# Designing a minibinder against a bacterial nucleotidyltransferase domain protein

The target was a bacterial nucleotidyltransferase domain-containing protein. The site combined a helical surface, mixing charged and nonpolar side chains, with a neighbouring acidic stretch of strand and loop.

Target sequence: MKDTGLSVATINILVEAFSKYPEIDDVILYGSRAKGNYTSRSDIDLVVKGIISRHIISKILLDLDDSDILYSVDLQSYNDLKNQELIDHIDRVGIVLYKK

Starting binder, 85 residues: NEDERSRARREREARQIFLEALRAYLERYRAAGDEDQVAEIEEAIANAERYSEDDMRYIFYYLLSRVPDKGLYRYYRRKLRAALQ

In silico complex, binder last:
């Protein structure tokens, strides 16, 4: 697995949260942790593929807020992305953290 | 009792932070001309006194987790979490 700076415990918290939602097809890590240039304070930048509403995004963020996760999580729906450079980055270097 | 008073005080503090965040974002969306987001935030402000702690947490993520201002989001998320601990 590529070095993302995320512990197994952190990955397990994320996967457990995503597994509650059958609407999720994939969750992809992008940004500095996917590129390998993260710092100890870097957010976890995630994009979710599937039939994803604002409600589901909110529920996942609330679940993570209630967990032991130590990092700020940025979570967006892939289908809501408008910036083509970001979409290309995700498609090129994104790391799949969770697949249904 | 003391646990109830402490809880009520923390909830009042959290509500003030929640309202402050909503007003800061309202200013941003008004400047951007995003009338749908303005309407949603105005409704949340109008009903804020009725929201439970769980409602405020949900509404915060539903309305305020989106770009355009990740710095503002991170700031208020941190303040709200601290008030609720």
């Amino acid at each position: 697995m590529k070095d993302t700076g995320l512990s197994v415990a952190t990955i397990n918290i994320l996967v457990e949260a995503f597994s509650k939602y059958p609407e999720i097809d994939d969750v992809i890590l992008y940004g500095s942790r996917a590129k390998g240039n993260y710092t100890s304070r870097s957010d976890i930048d995630l994009v979710v593929k599937g039939i994803i509403s604002r409600h589901i995004i909110s529920k996942i963020l609330l679940d993570l807020d209630d967990s032991d996760i130590l990092y700020s999580v940025d979570l967006q729906s892939y289908n809501d992305l408008k910036n083509q450079e970001l979409i290309d980055h995700i498609d090129r270097v994104g790391i799949v953290l969770y697949k249904k | 009792n003391e646990d109830e008073r402490s809880r009520a005080r923390r909830e009042r503090e959290a509500r003030q932070i929640f309202l402050e965040a909503l007003r800061a974002y309202l200013e941003r969306y008004r400047a951007a001309g995003d009338e749908d987001q303005v309407a949603e935030i105005e409704e949340a402000i109008a009903n804020a006194e009725r929201y439970s702690e769980d409602d405020m947490r949900y509404i915060f993520y539903y309305l305020l987790s989106r770009v355009p201002d990740k710095g503002l989001y991170r700031y208020y998320r941190r303040k709200l979490r601290a008030a609720l601990q």

All structures and outcomes below were computed, and no affinity was measured.

In the starting model, binder R57, Y58, Y61 and Y62 of helix 3 lay along the target helix running through R54 to D66. Helix 4 offered binder K70, R74, R77 and R81 to target aspartates D43, D45, D65 and D74. Each variant was built on and compared with the current lead, initially this starting design.

## The loop between helices 3 and 4, and helix 2

The binder loop edit S65->G reduced predicted binding. Serine had only grazed target L61, yet with glycine the complex could not be modelled reliably. So small a contact hardly explains this, although glycine may have loosened the loop.

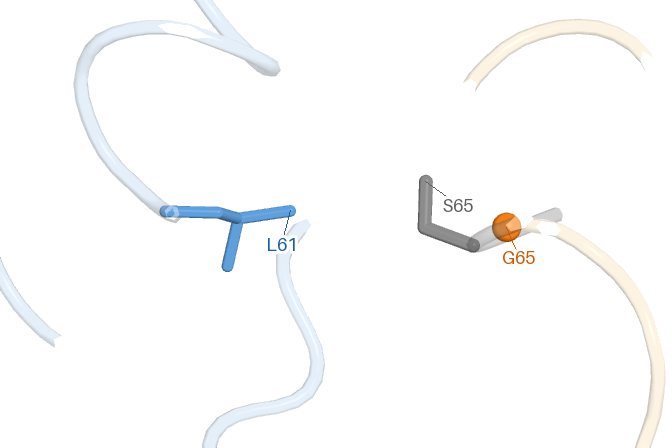
Binder S65->G beside target L61, with the old side chain in gray, the new one in orange and target residues in blue. Here and below, any dashes link polar atoms that lie close in one sampled model; a bond that most other predictions lack is treated as absent in the text.

With binder E40->D in helix 2 and R66->A in the loop, predicted binding was essentially unchanged. The shorter acid lost its salt bridge to target R54, while alanine removed a positive charge near that arginine and brushed target Q76. Binder R81 also lost some contact with target D65. Lost attraction and relieved repulsion may have cancelled, and neither edit was kept.

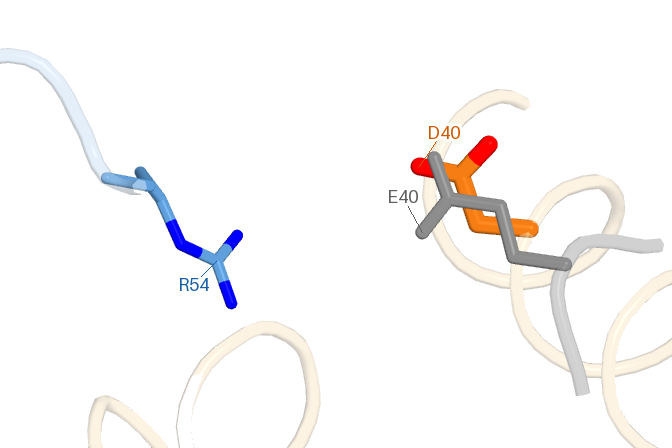
Binder E40->D near target R54.

Binder S65->Y improved predicted binding. Where serine had offered almost nothing, tyrosine rested against target R54, I57 and Q76 and made a backbone hydrogen bond with Q76. Binder R66 also gained a salt bridge to target D80. The ring probably filled space that serine had left open, and this variant became the current lead.

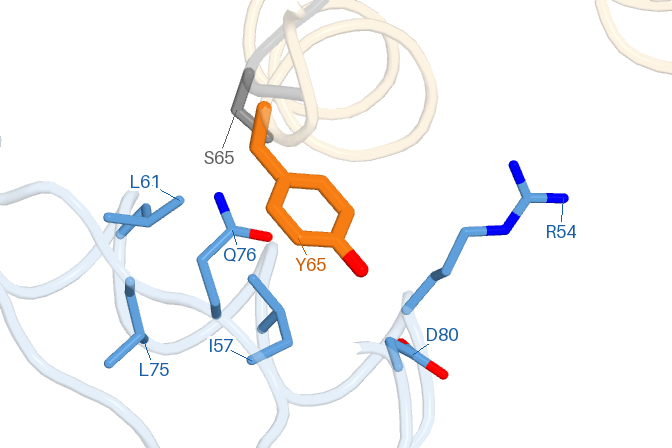
Binder S65->Y among target R54, I57, L61, L75, Q76 and D80.

## Helices 3 and 4

In binder helix 4, R81->N improved predicted binding. Arginine had formed a salt bridge with target D65, which asparagine only skimmed. Elsewhere, binder Y65 gained a hydrogen bond to target D80, and binder R77 a salt bridge to target D74. Any benefit may therefore have been indirect. N81 was carried forward.

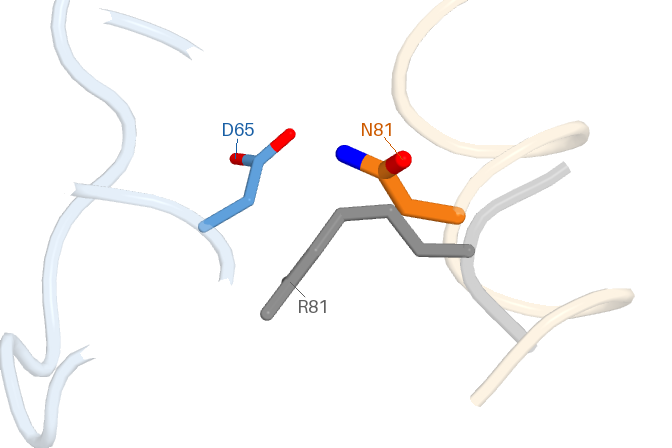
Binder R81->N beside target D65.

Binder R77->H reduced predicted binding sharply. In the current lead, this helix 4 arginine formed salt bridges with target D43 and D74 and a hydrogen bond to the backbone of target V73. The variant had no dependable bound arrangement. Histidine, shorter and mostly uncharged, probably could not span those partners.

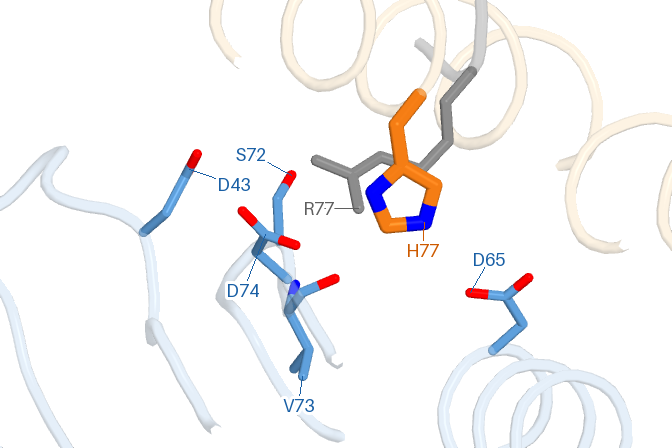
Binder R77->H with target D43, D65, S72, V73 and D74.

Predicted binding was greatly reduced by binder Y62->F in helix 3. Tyrosine had lain against target R54 and H55, with a hydrogen bond to R54 and a backbone one to target S58. Phenylalanine lacks only the hydroxyl, suggesting that this group mattered, but the variant's placement was too uncertain to show how.

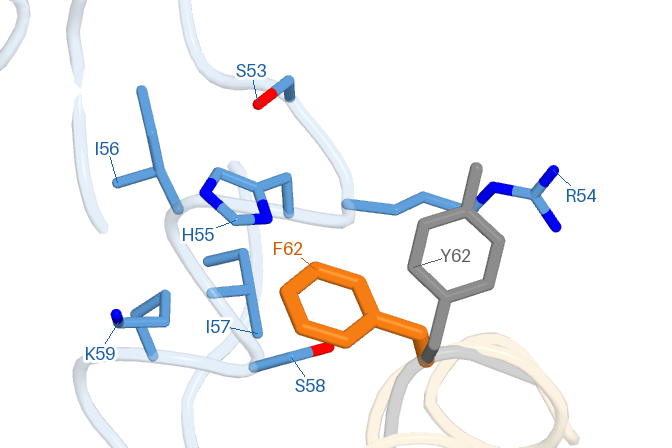
Binder Y62->F laid onto the earlier design's pose, near target R54, H55 and S58.

Two binder helix 3 edits, D54->Q and Y61->H, together improved predicted binding. Binder position 54 had no consistent target contact before or after, though the edit removed a negative charge facing an overall acid-rich site. The smaller histidine kept tyrosine's contacts with target S58, L61 and L62 and its hydrogen bond to target D65, but no longer pressed against D65.

Binder Y65 now reached target L61, and binder N81 hydrogen-bonded to target D65. In exchange, binder Y65 lost its bond to target D80, binder R74 lost a salt bridge to target D74, and binder Y62 bonded to target R54 through the backbone instead. Neither edit could be credited alone, and both entered the current lead.

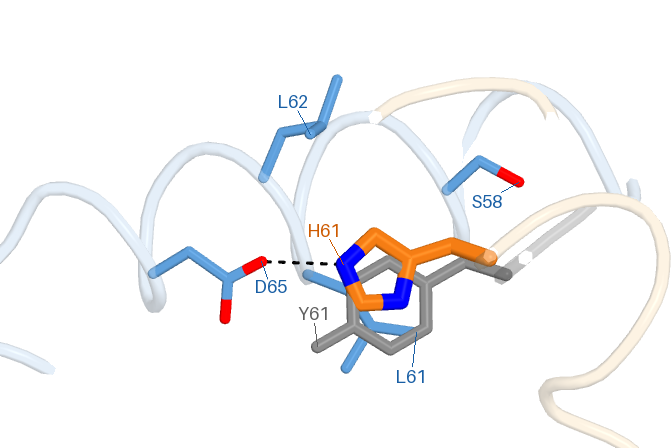
Binder Y61->H against target S58, L61, L62 and D65.

Pairing binder K70->R with N81->R in helix 4 left predicted binding about level. R70 kept lysine's salt bridge to target D74, with less packing. R81 replaced asparagine's hydrogen bond to target D65 with a salt bridge and a bond to its backbone. Binder Y65 traded packing against target Q76 for a hydrogen bond to target D80. These exchanges brought no net gain and were not adopted.

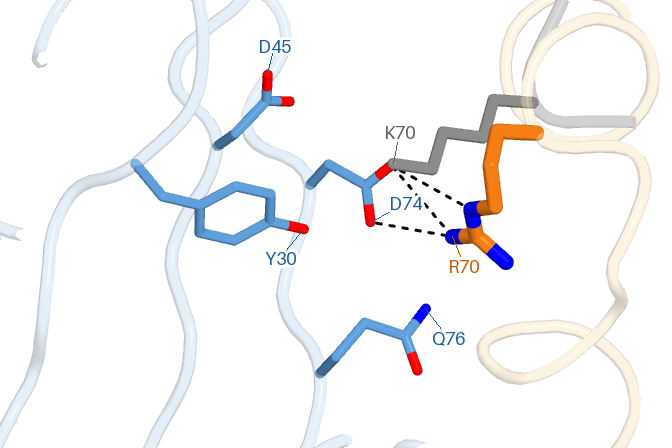
Binder K70->R near target Y30, D45, D74 and Q76.

On its own, binder N81->R also left predicted binding unchanged. Both side chains lay against target D65, asparagine offering a hydrogen bond and arginine adding a salt bridge. The earlier advantage of asparagine thus seemed to depend on its surroundings. The current lead retained N81.

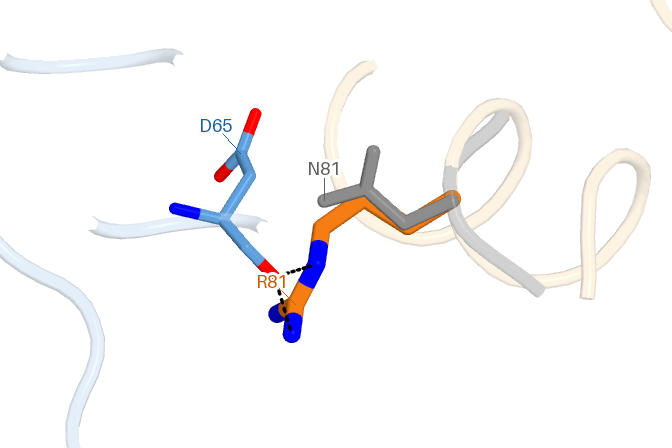
Binder N81->R beside target D65.

Combining binder Y62->F with N81->R reduced predicted binding. F62 preserved the backbone hydrogen bonds to target R54 and S58 and the packing against R54 and H55, while R81 again paired with target D65. Binder Y65, however, left target R54 and Q76 and bonded to target D74 and the L75 backbone. Since N81->R alone had been neutral, the missing hydroxyl was the likelier cause, although position 62's own contacts did not explain the loss.

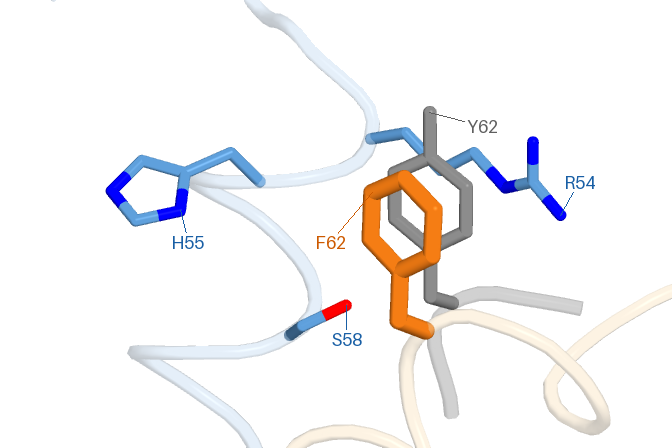
Binder Y62->F against target R54, H55 and S58.

Predicted binding held steady with binder K70->R alone. The salt bridge to target D74 survived, and binder R74 gained one to the same aspartate, while binder Y65 lost its packing against target Q76. Either positive side chain apparently served, and lysine stayed.

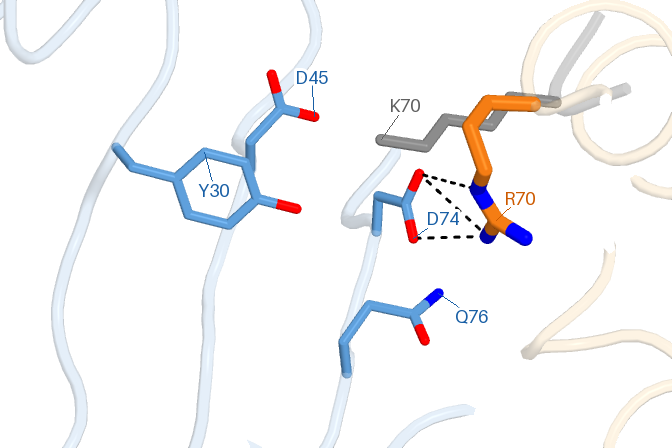
Binder K70->R with target Y30, D45, D74 and Q76.

## The loop and its surrounding helices

The binder loop edit R66->P greatly reduced predicted binding. Arginine had rested against target R54 despite their matching charges, whereas proline made no lasting contact. Neighbouring binder Y65 lost its packing against R54 and its backbone hydrogen bond with target Q76. Proline restricts the backbone and may have reshaped the loop, outweighing any relief from repulsion.

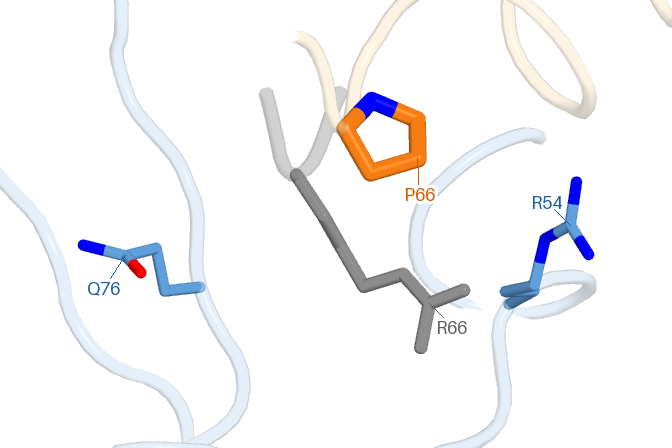
Binder R66->P near target R54 and Q76.

Binder L63->A, at the end of helix 3, together with R66->I also reduced predicted binding by a wide margin. Alanine gave up leucine's faint contact with target R54, and isoleucine lay against target Q76 instead of R54. Binder Y65 lost target L61 and its backbone bond with Q76, and new hydrogen bonds to target D80 and the S77 backbone did not compensate. A shifted loop was plausible, but the two edits could not be separated.

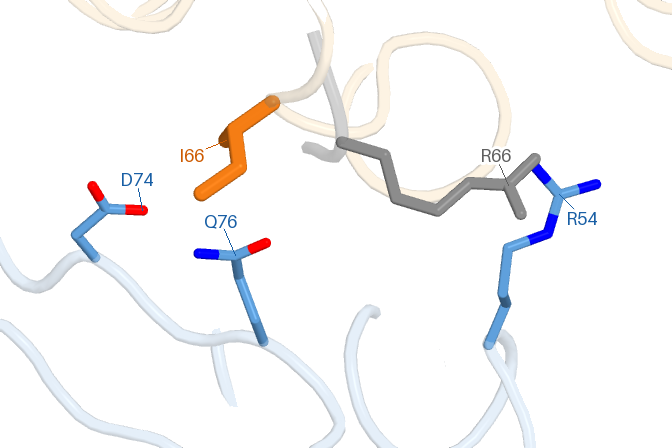
Binder R66->I with target R54, D74 and Q76.

With R77->Q in binder helix 4, predicted binding was much reduced. In this lead, arginine bonded to the backbones of target L61 and V73 and formed a salt bridge with target D65. Glutamine kept only a hydrogen bond to D65, and binder Y65 again lost its contact with target R54 and backbone bond with Q76. As with histidine, arginine's reach and charge seemed hard to replace.

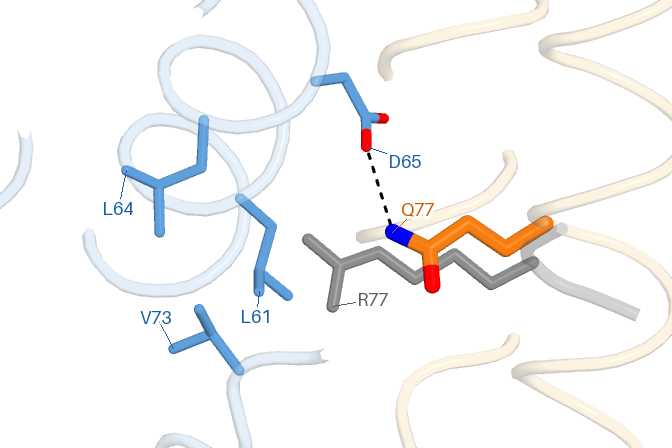
Binder R77->Q among target L61, L64, D65 and V73.

Binder I41->A in helix 2 made no appreciable difference to predicted binding. Neither side chain engaged the target consistently, which probably explains the tolerance, though binder Y58 lost its packing against target H55. The edit was not kept.

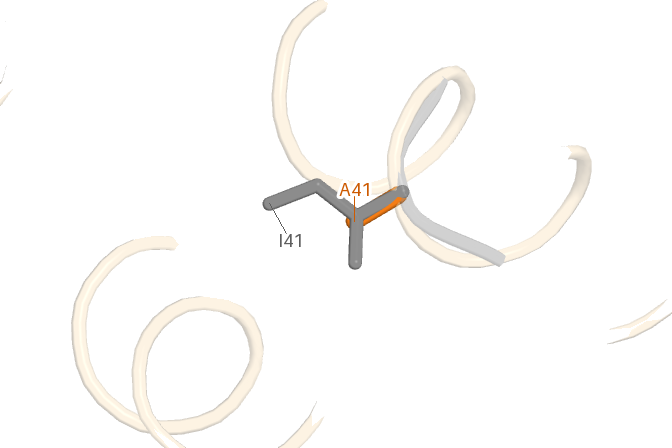
Binder I41->A, with no target residue near enough to be drawn.

The binder loop pair Y65->F and R66->P left predicted binding strongly reduced. Of tyrosine's contacts with target R54, I57, L61 and Q76, phenylalanine retained only R54. Proline lay against target D74, away from arginine's former partner R54. Because proline alone had already caused a large drop, this variant could not establish a need for the hydroxyl at binder position 65.

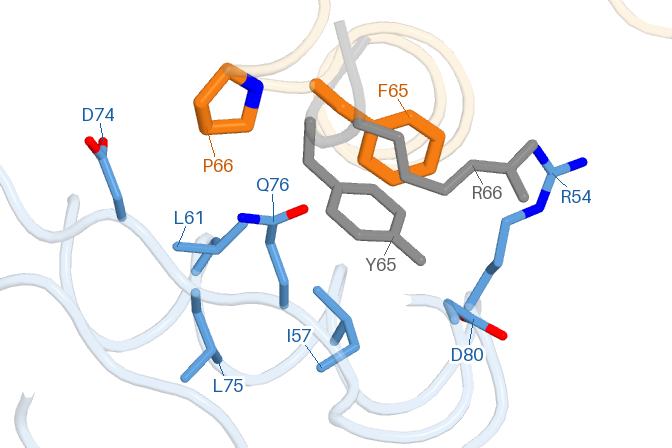
Binder Y65->F and R66->P near target R54, I57, L61, D74 and Q76.

Binder Y58->P in helix 3 reduced predicted binding severely. Tyrosine had covered target H55, S58 and L62 and hydrogen-bonded to H55. With proline, no trustworthy complex emerged. The edit removed a broad contact surface and probably disturbed the helix as well.

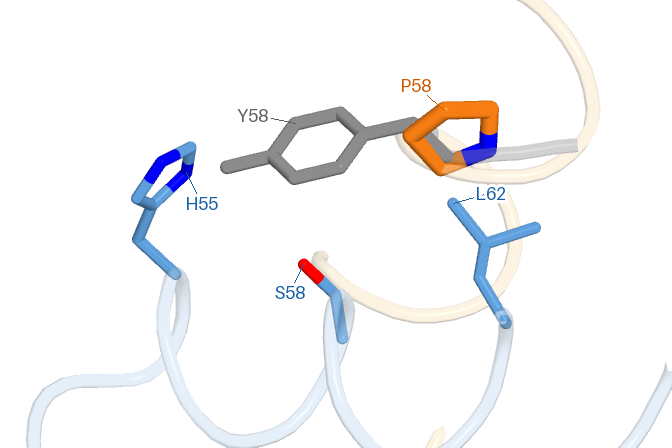
Binder Y58->P beside target H55, S58 and L62.

## The assembled interface

The best design carried binder D54->Q, Y61->H, S65->Y and R81->N. Its predicted binding was greatly improved over the start, and its interface was modelled with confidence.

Final binder: NEDERSRARREREARQIFLEALRAYLERYRAAGDEDQVAEIEEAIANAERYSEQDMRYIFHYLLYRVPDKGLYRYYRRKLNAALQ

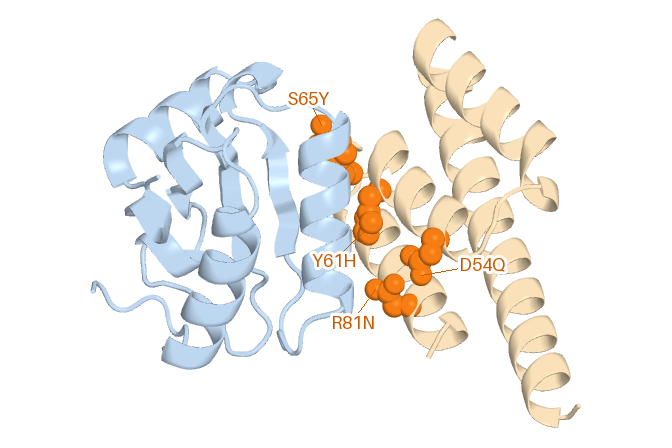
The final complex, with the target in pale blue, the binder in pale orange and side chains that differ from the start as orange spheres.

## What the target wants

The predictions favored rings along the target helix: binder Y58 over H55, S58 and L62, binder Y62 against R54 and H55, and binder H61 (introduced only together with Q54) beside L61, L62 and D65. In the loop, they favored binder Y65 against target R54, I57, L61 and Q76. Its backbone hydrogen bond with Q76 disappeared in several variants predicted to bind less well.

Facing the acidic patch, the models favored arginine at binder 77, reaching target D65 and the backbones of L61 and V73. They accepted lysine or arginine at binder 70 beside target D74, and asparagine or arginine at binder 81 beside target D65. Binder E40, R57 and R74 supplied further salt bridges to target R54, D66 and D43, respectively, though none was tested alone.

The predictions disfavored proline at binder 58 or 66, glycine at 65, phenylalanine at 62, and shorter, largely neutral side chains at 77. Removing the apparent charge repulsion at binder 66 brought no predicted gain in any variant, so the models favored leaving that arginine in place and preserving the fit of the tyrosine beside it.